The starting design is a 63-residue minibinder that lays two helices against a peptidase from Pseudomonadota.

Target sequence: MIATIRHKGLRHLYERGETHGVSGDQIKRLRRILILLDNAASLDDLDAMPGMRLHPKTGDLKGMWSLSVTGNWRVVFRFDDGDVNDVDLLDYH

Starting design: DPEKRRELIEDLLMLPIAKKYLAKIERAIRRAGKSSPVTENRLKMARIVIEEQKTALEKAAKQ

The predicted pose of the binder on its target:
């Protein structure tokens, strides 16, 4: 279950349904990602979606995982025993 | 069309996930005997996604 979200716009989408803090073309994808993260019991549940491209991060983000949003945008997060923390929305340009 | 096929596969996979999520939230509300503004938004988000998937699958079935 999602415990913490770093990105303000994504947190407001999750907590309040407010869409103005993220791009309009990302809203549909981000709702799906939020449901996947909030519902996941294991990383296997996240890896089942073909377009999400779940992978571990390295370097400064070591210990985090990544899901694809659109283009170079990613949702990153920590996953520990069904708990999802530090959810963030990043552009990797 | 491979791109439309991938989108349809994702829609088919997402629908049962969103339904399971909705049921989980509803069960948690029943056990707690109460809800919250965040929990109500989780319900709304699940319903939005379910309706989006149903619409996409219905459109695909008519083609």
């Amino acid at each position: 279950m999602i415990a913490t979200i770093r990105h303000k716009g994504l947190r407001h989408l999750y907590e309040r349904g407010e869409t103005h803090g993220v791009s309009g073309d990302q809203i549909k994808r981000l709702r799906r990602i939020l449901i996947l993260l909030d519902n996941a019991a294991s990383l296997d549940d996240l890896d089942a979606m073909p377009g999400m491209r779940l992978h571990p991060k390295t370097g400064d983000l070591k210990g985090m995982w990544s899901l694809s949003v659109t283009g170079n945008w990613r949702v990153v997060f920590r996953f520990d025993d069904g708990d999802v923390n530090d959810v963030d929305l990043l552009d990797y340009h | 069309d491979p791109e439309k096929r991938r989108e349809l596969i994702e829609d088919l996979l997402m629908l049962p996930i969103a339904k399971k999520y909705l049921a989980k939230i509803e069960r948690a509300i029943r056990r707690a005997g109460k809800s919250s503004p965040v929990t109500e938004n989780r319900l709304k988000m699940a319903r939005i996604v379910i309706e989006e998937q149903k619409t996409a699958l219905e459109k695909a079935a008519k083609q």

On the binder's first helix, E10 and D11 form salt bridges with target R29 and R32, while L13, M14 and I17 cover a largely nonpolar patch around target I35, L36 and M49. Y21 and K24 hydrogen-bond to target D38 and N39, respectively. On the second helix, N41 hydrogen-bonds to the target backbone at L13, Y14 and G17, and R42 pairs with target D38. Binder M45, I48, V49 and E52 line up around target R31.

All structures here are computed, and every gain, loss or tie is likewise an estimate, not a measurement. Each mutant is made from, and compared with, the best design so far, called the working design.

## Mutant 1

Is Y21T/V49W bad news for predicted binding?

Prediction: Yes, binding suffers badly. Binder Y21 lies against target I35, D38 and N39, and V49 against target R31 and I35. The mutant cannot be placed reliably, so its contacts are unknown. Threonine may be too short to replace the tyrosine, or tryptophan too bulky for the valine's space.

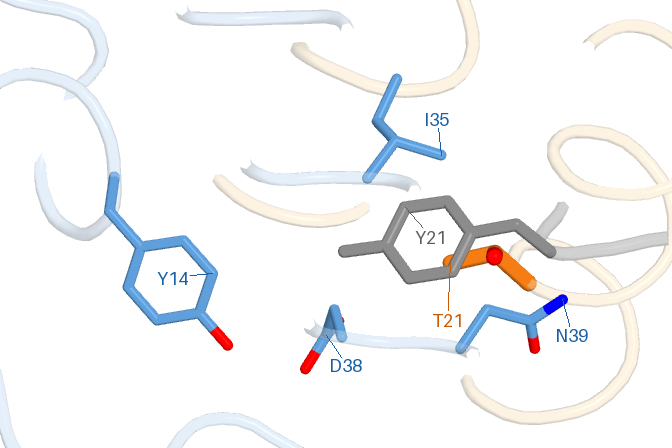
Y21T near target Y14, I35, D38 and N39, with the old side chain gray, the new one orange and the target's residues blue. These views use one predicted model apiece and draw its polar contacts as dashes; the discussion ignores those that don't recur across predictions.

## Mutant 2

Does modelled binding go up, go down or stay flat after E10A/L43M?

Prediction: Up. Binder A10 keeps only the contact with target P50, giving up the glutamate's salt bridge to target R29, packing on M49 and hydrogen bond to the G51 backbone. Position 43 has no lasting target contact before or after. Lost contacts do not explain a gain, though alanine may help by favoring the helix. Both mutations enter the working design, in which binder Q53 also hydrogen-bonds to target R32.

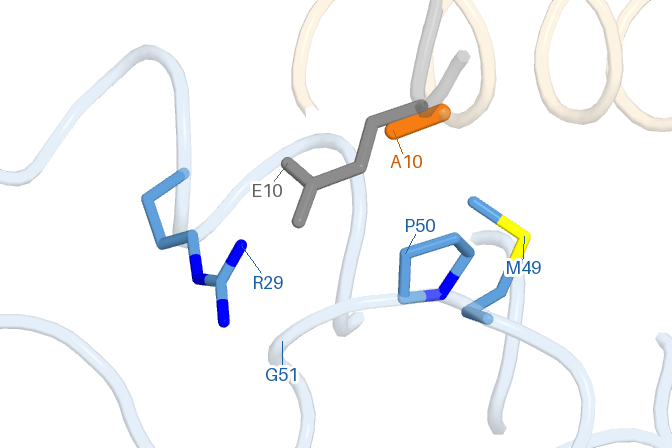
E10A beside target R29, M49, P50 and G51.

## Mutant 3

Would I17V/K20S be expected to strengthen or weaken the binder's hold on the target?

Prediction: Neither, so the working design stays. Binder I17 rests on target L36, whereas the shorter valine only grazes I35, L36, N39 and M49. Position 20 makes no steady contact either way. Binder R42 gains a hydrogen bond to target Y14, which may offset the looser packing.

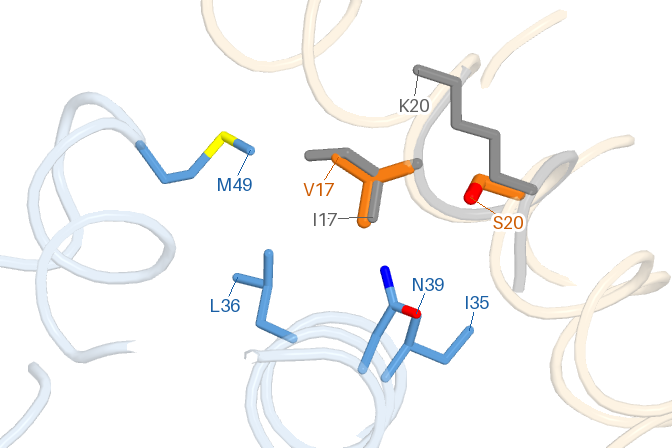
I17V and K20S, with target I35, L36, N39 and M49.

## Mutant 4

Assess whether L13I/I48M damages computed binding.

Prediction: It does, and the pair is dropped. Binder residue 13 shifts from target M49 and P50 to A48 and M49, while residue 48 stays against target R31. Binder E52 loses target K28 and Q53 loses R32, although binder E3 and E7 gain salt bridges. Isoleucine branches closer to the backbone than leucine and may sit less comfortably, but this mutant cannot separate the two mutations.

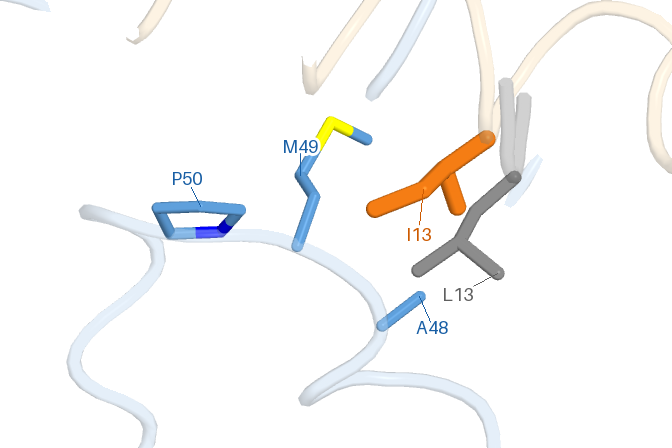
L13I beside target A48, M49 and P50.

## Mutant 5

Does I9N/L13Y give better predicted affinity than the working design has?

Prediction: No, much poorer affinity. Binder N9 loses the isoleucine's faint contact with target P50. Binder Y13 spans target A48, M49 and P50, and new salt bridges appear elsewhere, while binder Q53 lets go of target R32. The larger ring may push the helix out of position, or asparagine may weaken the helix itself.

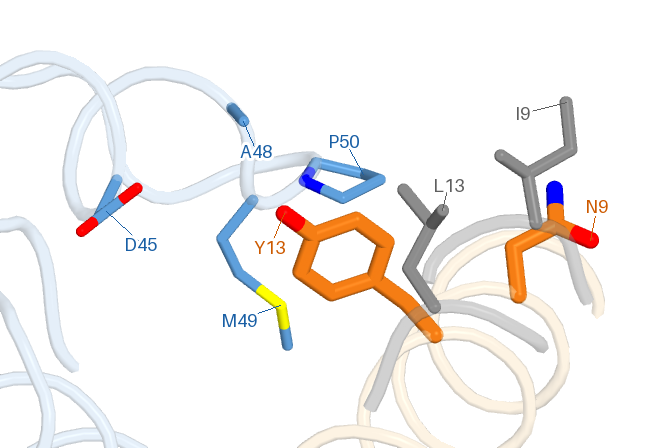
L13Y and I9N, with target D45, A48, M49 and P50.

## Mutant 6

Determine whether L13I/I25V/P37E retains, exceeds or falls short of the working design's modelled binding.

Prediction: It falls short. Binder I13 keeps target M49 and P50 this time, position 25 stays off the interface, and E37 only brushes target E15 and R16. Binder K24 loses its bond to target N39, and R42 trades packing on target Y14 for a hydrogen bond. A second decline involving L13I suggests that leucine's shape is preferred, without isolating it.

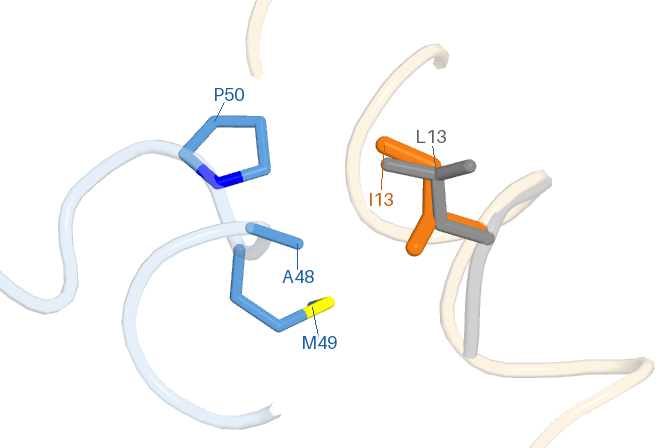
L13I next to target A48, M49 and P50.

## Mutant 7

Is I9V/M45D/I48M bad news for computed binding?

Prediction: No, it is neutral news, and the working design is unchanged. Binder M45 packs against target R31, L34 and I35. Aspartate gives up the two nonpolar partners but forms a salt bridge with R31, plausibly an even trade. Binder V9 settles against target P50, and M48 keeps R31. Tolerance of I48M here points further toward L13I as the trouble in mutant 4.

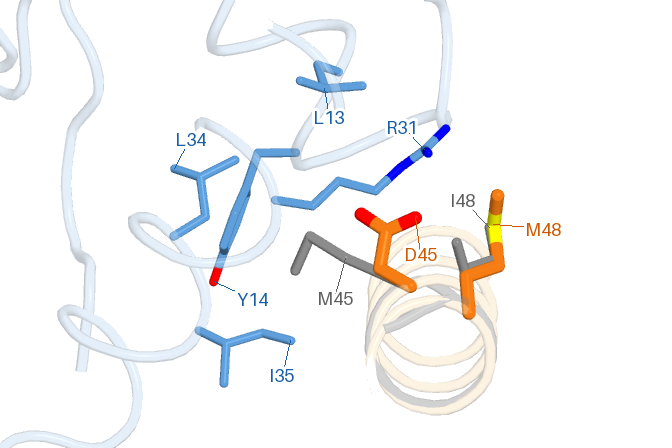
M45D and I48M, with target L13, Y14, R31, L34 and I35.

## Mutant 8

After P37F/V49K/E52K, is predicted binding up, down or flat?

Prediction: Far down. No dependable bound structure emerges. In the working design, binder P37 hardly meets target E15, V49 lies against target R31, R32 and I35, and E52 pairs with target R31 beside K28. Two new lysines facing this positive patch would probably be repelled, although the phenylalanine may also contribute.

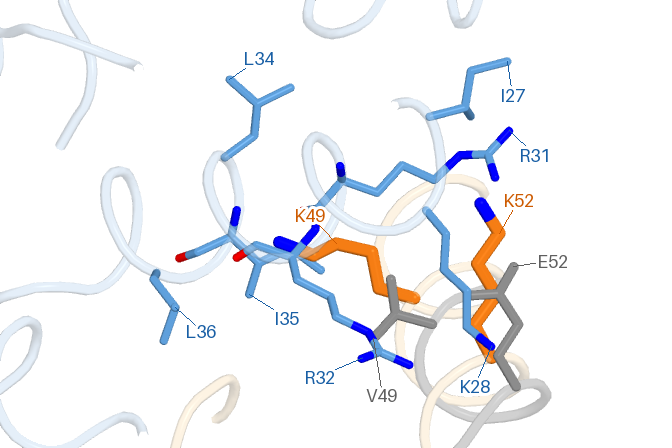
V49K and E52K, laid onto the working design's pose, near target K28, R31, R32 and I35.

## Mutant 9

Would Y21F/R42D leave the binder worse or better at gripping the target in the model?

Prediction: Much worse. Binder Y21 and R42 both engage target D38, through a hydrogen bond and a salt bridge. Phenylalanine lacks the hydroxyl, and aspartate would bring a negative charge toward another. The mutant's placement is too uncertain to show contacts, but leaving D38 without either partner is a likely cause.

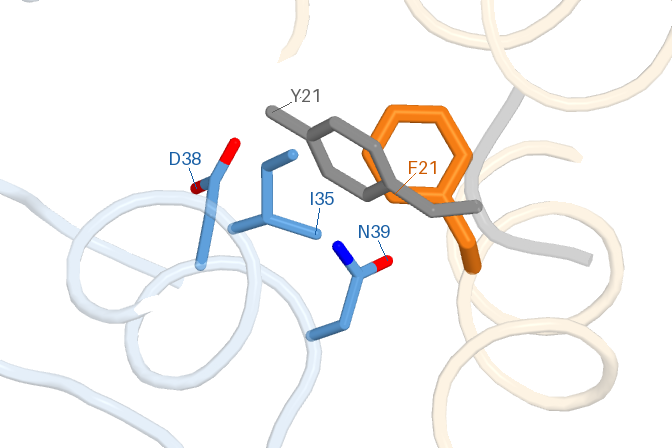
Y21F beside target I35, D38 and N39.

## Mutant 10

Assess whether I17V/R42A harms predicted binding.

Prediction: It does, severely. Binder V17 again touches the target only lightly. A42 loses both the arginine's packing on target Y14 and its salt bridge to D38, and the hydrogen bonds from binder K24 and Q53 also disappear. Since I17V is tolerated in mutant 3, removing the arginine is the likelier cause.

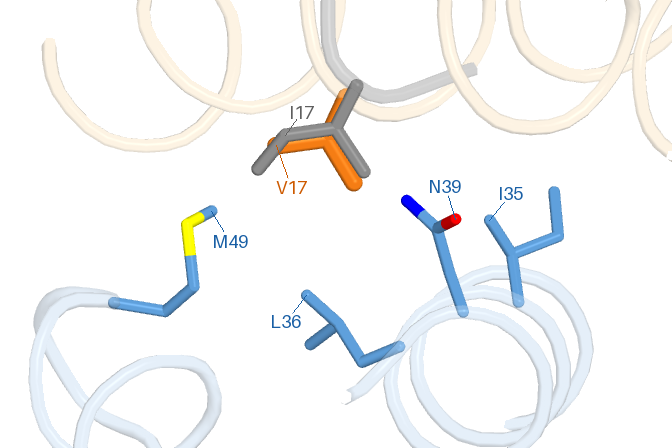
I17V with target I35, L36, N39 and M49.

## Mutant 11

Does K24R/V38N/A46T improve on the working design's computed affinity?

Prediction: No, affinity is far poorer. Binder R24 keeps the hydrogen bond to target N39, N38 still meets target E15, and T46 presses on target I35, which alanine only grazes. Meanwhile, binder M45 loses I35 and Q53 loses target R32. Threonine may crowd its neighbor, but these modest changes do not readily explain so large a drop.

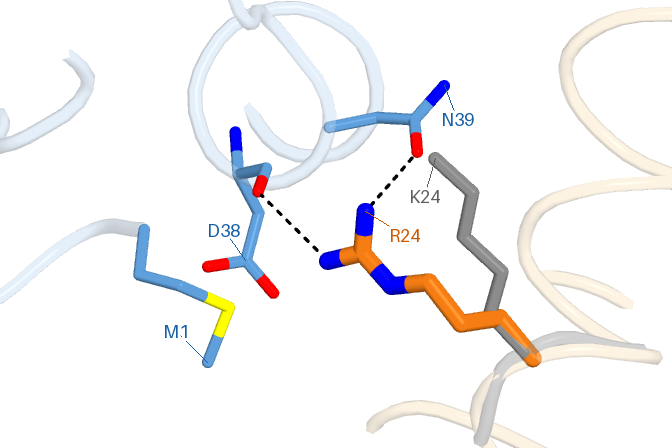
K24R near target M1, D38 and N39.

## Mutant 12

Determine whether I17Y/M45W matches, exceeds or trails the working design in predicted binding.

Prediction: It trails by a wide margin. Binder I17 fits against target L36, and M45 against target R31, L34 and I35. Both become large, rigid aromatics, and the model finds no convincing way to seat the mutant. Overfilling either site could hold the helices away from the target.

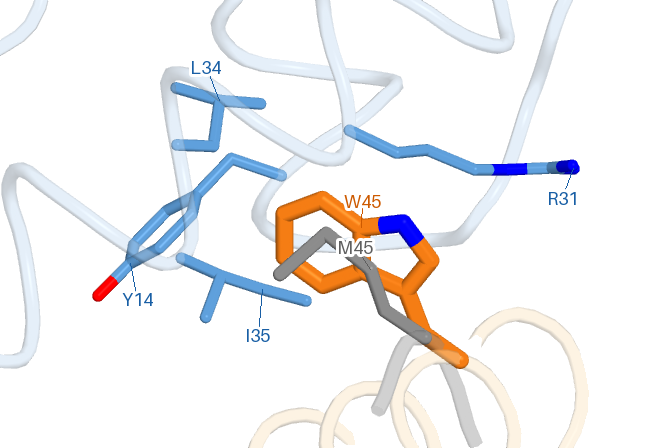
M45W with target Y14, R31, L34 and I35.

## Mutant 13

Is R6Q/E52A bad news for modelled binding?

Prediction: Yes, binding suffers. Binder Q6 makes firmer contact with target P50 than the arginine does, but A52 reaches neither target K28 nor R31. Binder V49 also loses R31, and Q53 loses target R32. New salt bridges from binder E7 and D11 apparently do not compensate, which suggests that the acid at position 52 helps anchor the second helix.

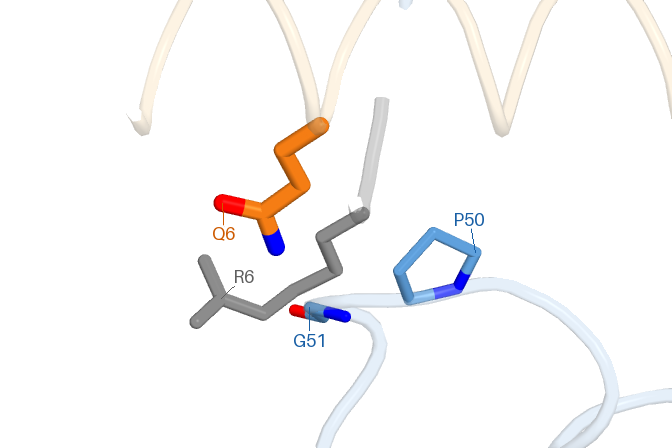
R6Q beside target P50 and G51.

## Mutant 14

Up, down or flat: where does L13Y/M45F leave computed binding?

Prediction: Sharply down. Binder Y13 again spreads across target A48, M49 and P50. Binder F45 keeps target R31 and L34 and reaches target L13 and Y14, but leaves I35. Binder V38 loses target E15, and Q53 loses R32. Each ring also appears, or has an aromatic counterpart, in an earlier large decline, so either may be too bulky.

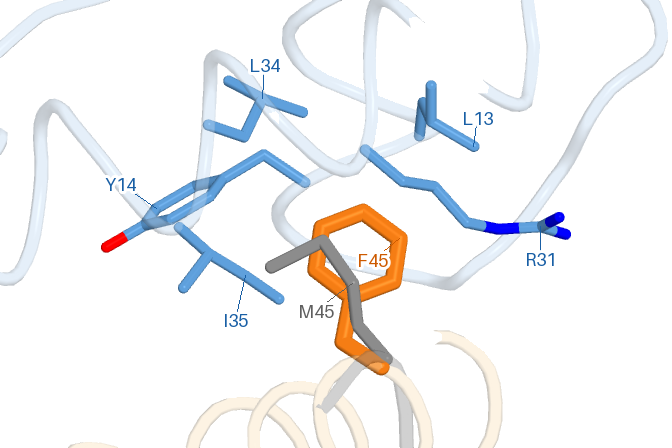
M45F among target L13, Y14, R31, L34 and I35.

## Mutant 15

Would Y21E/E52R be predicted to bind better or worse?

Prediction: Far worse. Binder E21 hydrogen-bonds to target N39, but loses the tyrosine's packing on I35 and sits close to the negative D38. Binder R52 puts a positive charge beside target R31, where glutamate forms a salt bridge. Two favorable pairings become like-charge encounters, which probably accounts for the loss.

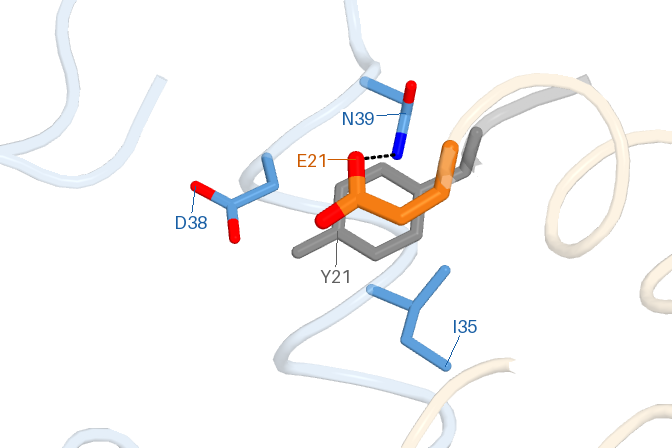
Y21E beside target I35, D38 and N39.

## Mutant 16

Assess whether P16A/K24S/Q53S damages modelled binding.

Prediction: It does not; binding improves, and all three mutations join the working design. Binder position 16 has no steady target contact either way, S24 gives up the lysine's hydrogen bond to target N39, and S53 keeps the bond to target R32. The contacts do not explain the gain. Replacing proline may steady the first helix, but no mutant tests that alone.

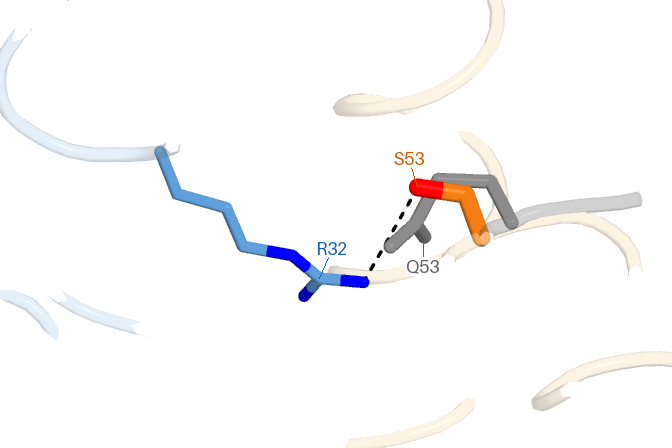
Q53S beside target R32.

## The final design

The best design overall is mutant 16, which carries E10A/P16A/K24S/L43M/Q53S. Its predicted binding is far better than the starting design's, and its interface is modelled with confidence.

Final design: DPEKRRELIADLLMLAIAKKYLASIERAIRRAGKSSPVTENRMKMARIVIEESKTALEKAAKQ

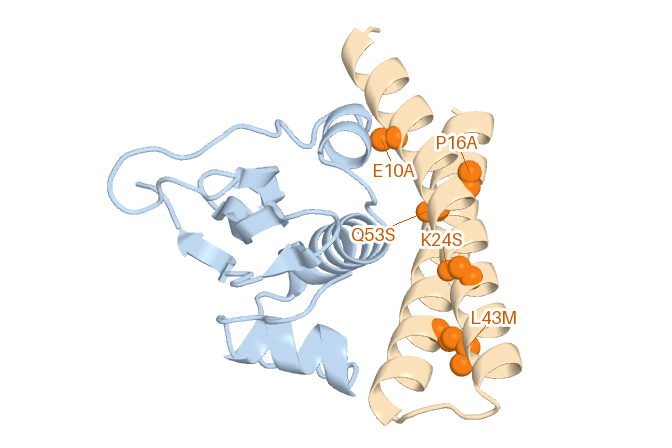
The whole final complex, with the target pale blue, the binder pale orange and the side chains that differ from the start as orange spheres.

## What this target wants

Because mutations come in groups, the role of any one position is an inference. The predictions favor moderately sized nonpolar side chains over target I35, L36, M49 and P50, supplied by binder L13, M14, I17 and V49. Leucine appears to suit position 13 better than isoleucine or tyrosine. Position 45 works with methionine and seems to tolerate an aspartate paired with target R31.

Around that core, the predictions favor complementary polar groups: binder Y21 and R42 at target D38, and an acid at binder position 52 facing target R31. Binder D11's salt bridge to target R32 and N41's hydrogen bonds to the target backbone persist in the final design, although neither residue is mutated. Small residues suffice at binder positions 10, 24 and 53, and alanine can replace the proline at 16.

The predictions disfavor aromatic bulk at binder positions 13, 17, 45 and 49, removal of Y21 or R42, negative charge beside target D38, and positive charge facing target K28, R31 and R32.